# Designing a nanobody against a DUF3006 protein

The target was a DUF3006 domain-containing protein from Halobacteria.

Target sequence: MDGTYTGVIDRIEDGGIAVILLEENEQVIEQVDVPADRLPEPAQTDGGVLSVTFEEGEITSIEYRPDATRDRRESAQAKLDRLSEKLSDREE

Starting nanobody (both chains numbered sequentially): QVQLQESGGGLVQPGGSLRLSCIASGRNFSIVVAGWFRQVPGKERTFVSGIIWSSGSTYYVNSVKGRFTISRDRAKNTVYLQMNSLKPEDTAVYYCAADITGSPDTYWGQGTQVTVSS

The predicted pose of the binder on its target:
Amino acid sequence: MDGTYTGVIDRIEDGGIAVILLEENEQVIEQVDVPADRLPEPAQTDGGVLSVTFEEGEITSIEYRPDATRDRRESAQAKLDRLSEKLSDREE
Amino acid sequence: QVQLQESGGGLVQPGGSLRLSCIASGRNFSIVVAGWFRQVPGKERTFVSGIIWSSGSTYYVNSVKGRFTISRDRAKNTVYLQMNSLKPEDTAVYYCAADITGSPDTYWGQGTQVTVSS
């Protein structure tokens, strides 16, 4: 595995392991587990978006993407709002 | 690509409690939002509660606030609905729903019946 991939932190487990879902074309293609202390400090949050670079199957860099993280959080909120509006009879 | 399976419905007396579970299964998916809906025969499906997967932020329709609690277990891809102080008007088929990364579709379970009656 070589190249740079988008990674999303699914969770950080007790014991300090971050579960990262790698994406290509907005689809999950792989899961990798890394020690959380290997993440940039701002990235140590659930749902954080990363750029993960591989060389010869090894992770060589992990960069936090604050704009992409914000965009994903806003998109998730919009999905919930649309779902609750479209399919529900809110009390009025 | 993702399948949702509800469980935990049943018959209960007014004032009783039930806990619904919904397990999402499939290959290489990530839940973005999940929720519970309910439907009475002859009426449209309506929102009950939702959760944003990453943050854990929760949302409820006013009629269930203080009585129902949504939660999730991220390692098990499972969403729960704890229903307390149940009333006859809570009688419905309850459906689990989820949106996942990379799909425009909302995925739905088959539904589980909740009946609140003496």

All structures and binding outcomes here came from a model, and none was measured.

## Step 1: Asn28→Lys

Swapped into the starting design, Asn28→Lys boosted predicted binding. In the nanobody's CDR1 loop, asparagine had rested against target Val28 alone. Lysine kept that contact, packed against Ile29, hydrogen-bonded to its backbone and formed a salt bridge with Glu30. Its length and positive charge probably suited this acidic strand, and the variant became the working design.

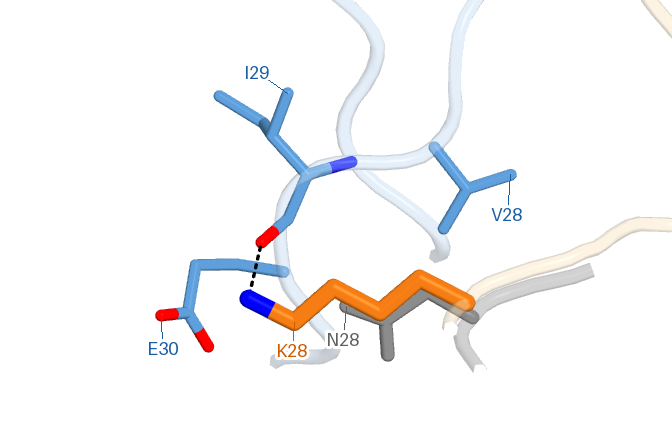
Asn28→Lys beside target Val28, Ile29 and Glu30, with the old side chain gray, the new one orange and target residues blue. In every panel, a dashed line is a polar contact in that particular model; the text follows the consensus of the predictions, so the two can differ.

## Step 2: Gly102→Ser and Ser103→Asp

With Gly102→Ser and Ser103→Asp in CDR3, the variant was predicted to bind more weakly than the working design. Glycine's backbone had hydrogen-bonded to target Gln27, whereas serine leaned on Glu26 and bonded to its backbone instead. Position 103 only grazed target Lys79, before and after. Either substitution could have been responsible, and neither was kept.

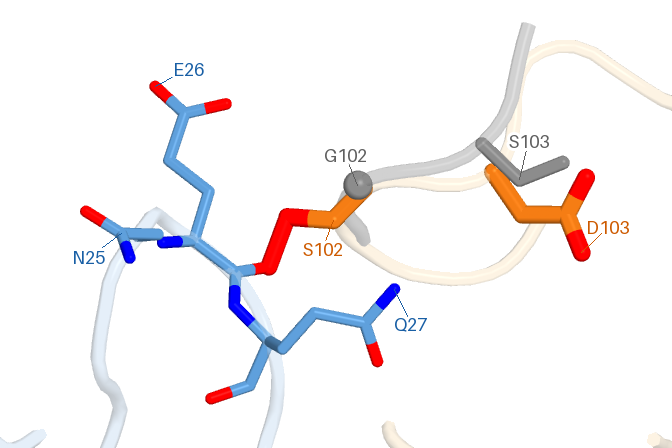
Gly102→Ser and Ser103→Asp near target Asn25, Glu26 and Gln27.

## Step 3: Gly102→Asp

Gly102→Asp was highly unfavorable for predicted binding. The model could not place this variant reliably, so its contacts were unknown. Since both replacements of Gly102 had fared badly, the loop may have needed glycine's small size or flexibility to reach target Gln27. Glycine stayed.

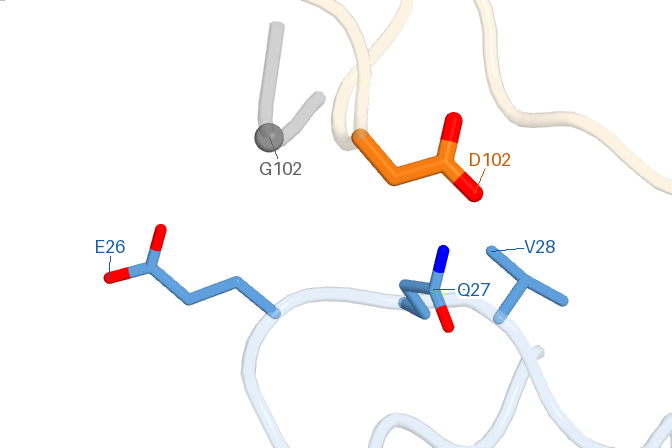
Gly102→Asp with target Glu26, Gln27 and Val28.

## Step 4: Thr106→Ile

In silico, Thr106→Ile lowered the expected affinity. This CDR3 position went from brushing target Leu83 to packing against it, ordinarily a good hydrophobic match. However, nanobody Gly102 lost its hydrogen bond to Gln27, and nanobody Val61 lost contact with target Asp89. Those losses may have outweighed the gain, and the substitution was dropped.

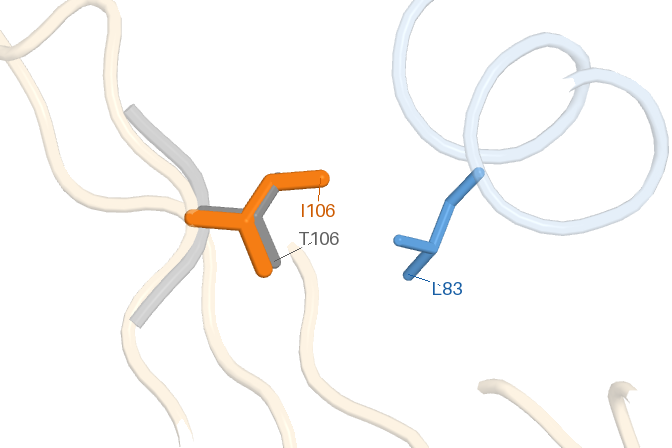
Thr106→Ile beside target Leu83.

## Step 5: Tyr59→Asp and Ser103→Gly

Tyr59→Asp and Ser103→Gly together neither helped nor hurt predicted binding appreciably. In CDR2, tyrosine had lain against target Ser84, while aspartate met Leu80. Position 103 gave up its faint contact with target Lys79, and nanobody Val61 again left Asp89. Neither original side chain looked essential, but the working design stayed unchanged.

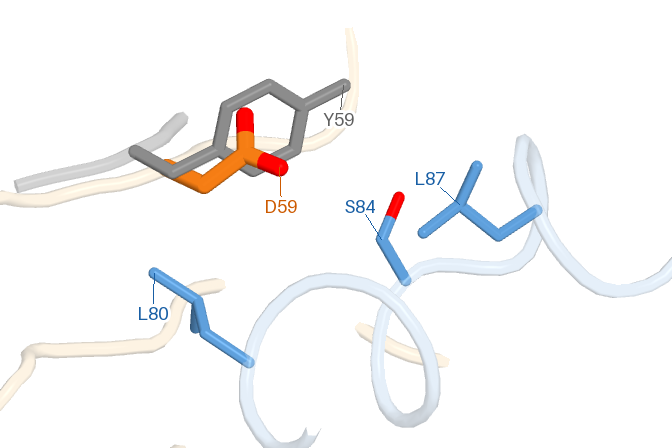
Tyr59→Asp with target Leu80, Ser84 and Leu87.

## Step 6: Ser30→Arg

The model indicated that Ser30→Arg strengthened the interface. This CDR1 serine had hardly reached target Leu21 and Val28. Arginine packed against Val8 and Leu21 and made a salt bridge with Glu23, while nanobody Gly102 gained a backbone-to-backbone hydrogen bond with Glu26. A long side chain with a charged tip apparently served the hydrophobic and acidic residues at once, despite the like charge of target Arg72 nearby. Arg30 was carried forward.

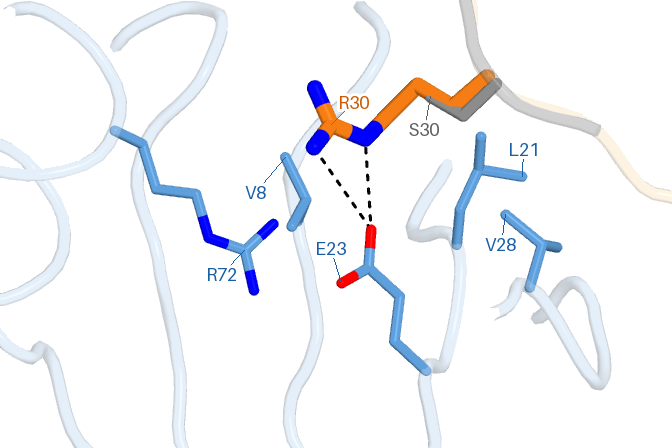
Ser30→Arg among target Val8, Leu21, Glu23, Val28 and Arg72.

## Step 7: Phe29→Thr and Thr101→Leu

Introduced into the working design, Phe29→Thr and Thr101→Leu impaired predicted binding. In CDR1, phenylalanine's light contacts with target Leu21 and Val28 disappeared. In CDR3, leucine added Glu23 to threonine's contact with Glu26, although it could not pair with either charge. The neighboring Gly102 also lost its bond to target Gln27. The two effects could not be separated, and both substitutions were discarded.

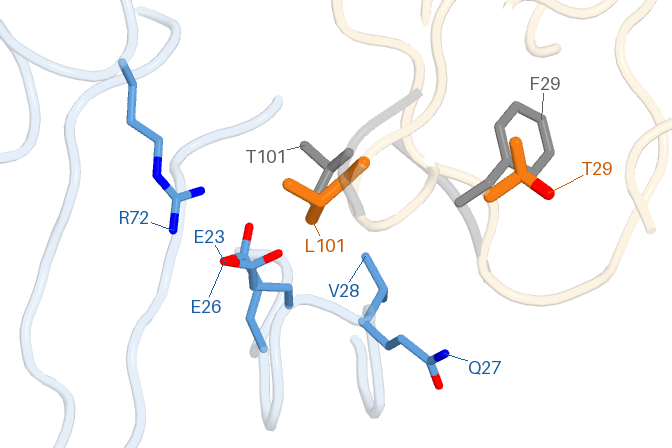
Phe29→Thr and Thr101→Leu with target Glu23, Glu26, Gln27, Val28 and Arg72.

## Step 8: Tyr59→Glu and Thr101→Gln

The variant carrying Tyr59→Glu and Thr101→Gln was predicted to bind more tightly than the working design. Glutamate packed against target Leu80, as tyrosine had in the working design, but brought its negative charge close to Asp81. Glutamine exchanged threonine's packing on Glu26 for glancing contacts with Glu23, Glu26 and Arg72. These contacts did not explain the gain. Both substitutions were kept.

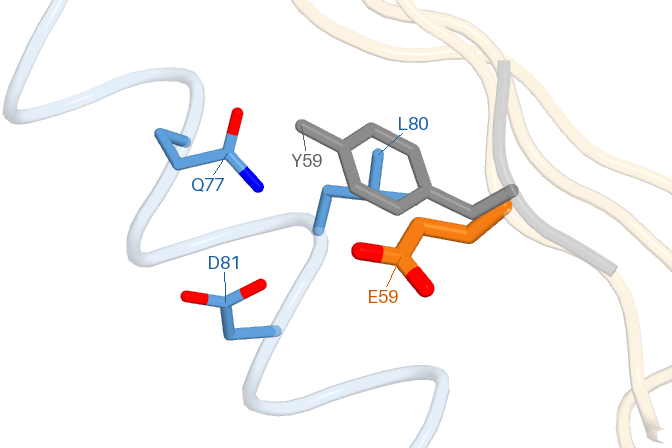
Tyr59→Glu near target Gln77, Leu80 and Asp81.

## Step 9: Gln101→Tyr

Gln101→Tyr was roughly neutral for predicted binding. Where glutamine had only skimmed the target, tyrosine hydrogen-bonded to Glu23 and packed against Glu23, Glu26, Gln27 and Arg72. A fuller set of contacts was evidently no guarantee of a better design, and Gln101 remained.

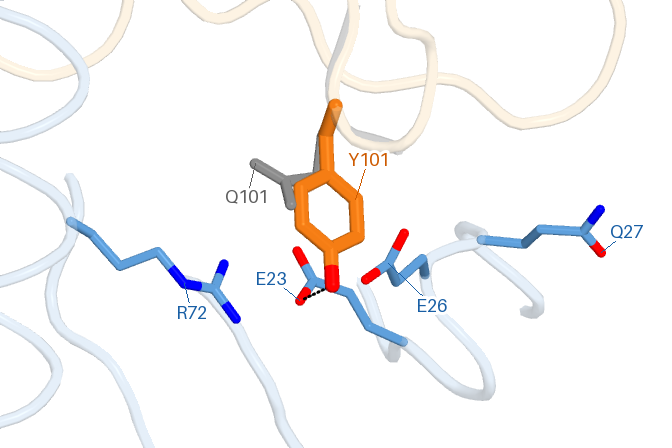
Gln101→Tyr among target Glu23, Glu26, Gln27 and Arg72.

## Step 10: Phe29→Asn and Gly50→Asp

In silico, Phe29→Asn with Gly50→Asp sharply lowered the expected affinity. Asparagine made no lasting target contact, and the adjacent Lys28 stopped packing against target Ile29. In CDR2, glycine had scarcely met target Leu80, but aspartate pressed against it. Crowding a charge against leucine may have been costly, as may losing the aromatic ring. Neither substitution was retained.

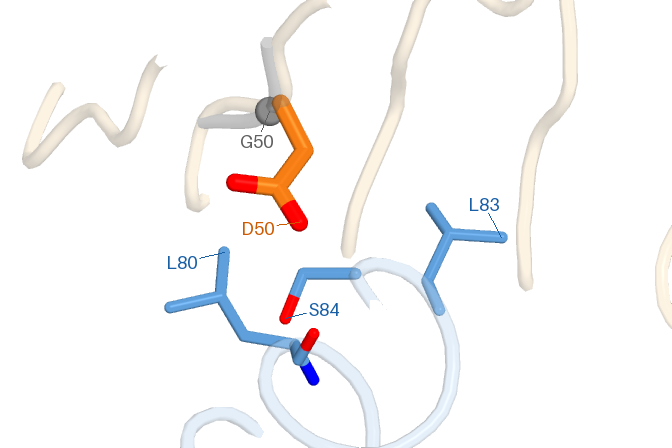
Gly50→Asp with target Leu80, Leu83 and Ser84.

## Step 11: Glu59→Ala

When evaluated, Glu59→Ala made little difference to predicted binding. Alanine still touched target Leu80 and removed the like-charge pairing with Asp81. This suggested that the glutamate's charge was neither an important asset nor a serious burden. The working design kept Glu59.

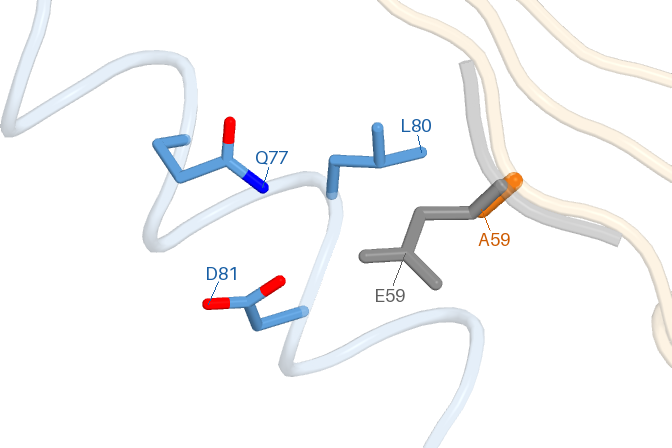
Glu59→Ala near target Gln77, Leu80 and Asp81.

## Step 12: Val33→Ala

According to the model, Val33→Ala weakened the interface. This CDR1 valine had packed against Ala76 and Leu80 on the target's helix, and the shorter alanine held neither contact. Nanobody Glu59 gained a hydrogen bond to Ser84, and nanobody Asp99 settled against Lys79, but these apparently could not replace the hydrophobic packing. Val33 stayed.

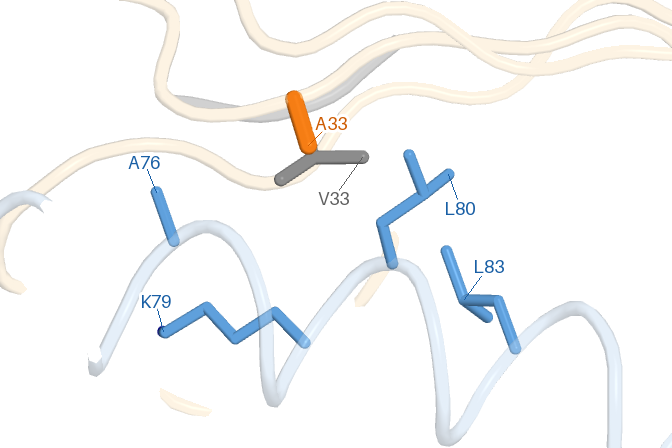
Val33→Ala facing target Ala76, Lys79, Leu80 and Leu83.

## Step 13: Phe29→Val

Placed in the working design, Phe29→Val reduced predicted binding. Valine lost phenylalanine's faint contacts with target Leu21 and Val28. Elsewhere, nanobody Ala75 left target Arg11, while Asp99 gained packing against Lys79. Every variant lacking Phe29 had fared worse, and this one isolated the position. The ring, which was kept, may have mattered more for shaping CDR1 than for touching the target.

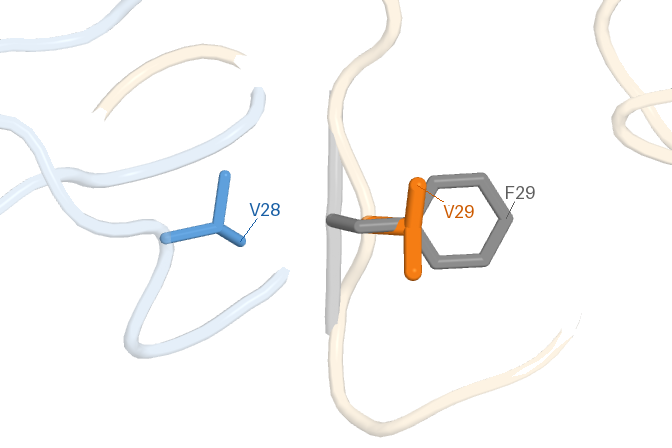
Phe29→Val near target Val28.

## Step 14: Lys28→Gly and Asp99→Arg

With Lys28→Gly and Asp99→Arg, predicted binding was far weaker than for the working design. No trustworthy bound structure emerged, so any explanation was tentative. Glycine removed the side chain that had engaged target Val28, Ile29 and Glu30, while arginine reversed the charge of a CDR3 residue close to target Lys79. Either could have hurt, and both were rejected.

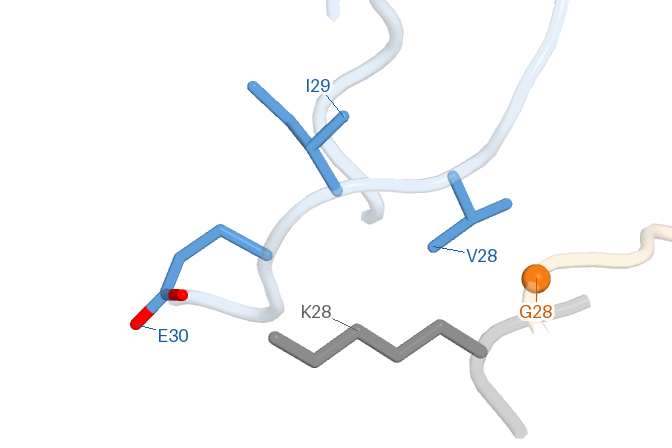
Lys28→Gly with target Val28, Ile29 and Glu30.

## Step 15: Ser55→Ile and Thr106→Leu

Together, Ser55→Ile and Thr106→Leu were favorable for predicted binding. In CDR2, serine had grazed target Asp46, whereas isoleucine packed against Arg73, whose long carbon chain can accommodate a hydrophobic neighbor. Leucine lightly touched target Leu83, where threonine no longer had a consistent contact. Nanobody Asp99 also gained packing and a salt bridge with Lys79. The credit could not be divided, and both substitutions joined the working design.

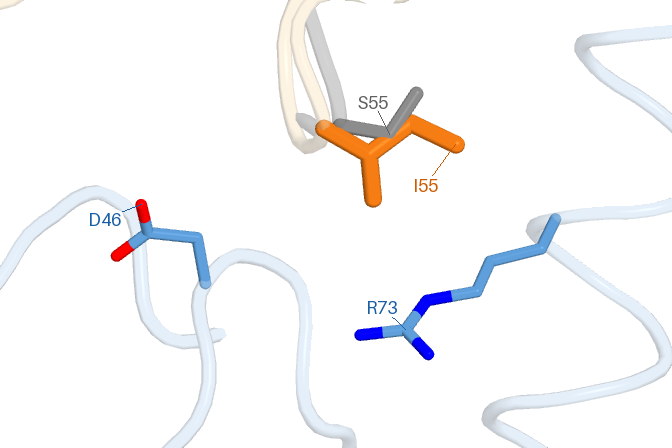
Ser55→Ile with target Asp46 and Arg73.

## Step 16: Ser57→Phe

In silico, Ser57→Phe left the expected affinity about the same. This CDR2 serine had only brushed target Gln77 and Leu80, and phenylalanine packed against both. Nanobody Ile52 already covered those residues, which may explain why the ring added little. Ser57 was retained.

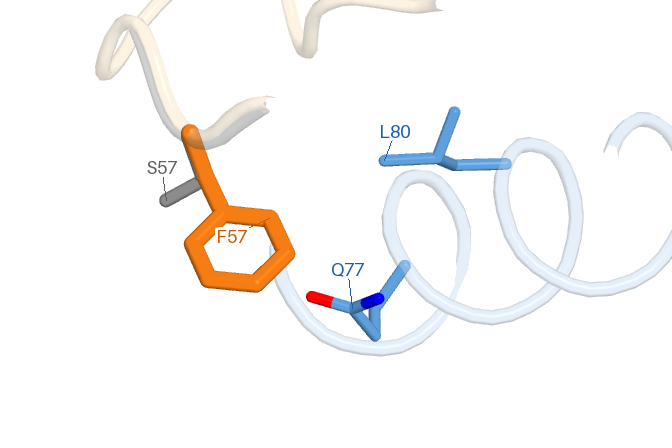
Ser57→Phe beside target Gln77 and Leu80.

## The final design

The best design came from step 15 and carried Asn28→Lys, Ser30→Arg, Ser55→Ile, Tyr59→Glu, Thr101→Gln and Thr106→Leu. Its interface was modelled with confidence, and its predicted binding was far better than that of the starting nanobody.

Final sequence: QVQLQESGGGLVQPGGSLRLSCIASGRKFRIVVAGWFRQVPGKERTFVSGIIWSIGSTEYVNSVKGRFTISRDRAKNTVYLQMNSLKPEDTAVYYCAADIQGSPDLYWGQGTQVTVSS

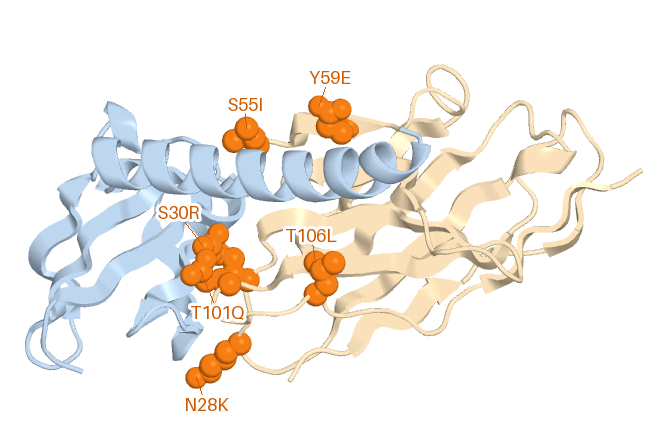
The final complex, with the target pale blue, the nanobody pale orange and side chains that differ from the start as orange spheres.

## What this target wants from a binder

Along the target's strands, the predictions favored long, positive side chains. Nanobody Lys28 and Arg30 paired with target Glu30 and Glu23 while packing against hydrophobic neighbors, and each improved predicted binding as a single substitution.

The target's helical surface, from Arg73 to Leu87, was met mainly by hydrophobic side chains: nanobody Val32, Val33, Phe37, Phe47, Ile52 and Ile55. Of these, only Val33 was tested alone, and shrinking it hurt. Further modelled salt bridges joined nanobody Asp99 to target Lys79, framework Glu44 to Arg90, and framework Arg74 to Asp46.

The predictions also favored keeping nanobody Phe29 and Gly102, whose backbone bonded to target Gln27. They argued against isoleucine at 106 and, less certainly because these came in pairs, against aspartate at 50, arginine at 99 and glycine at 28. Position 59 was tolerant, and aromatic rings at 57 or 101 added contacts without a clear predicted benefit.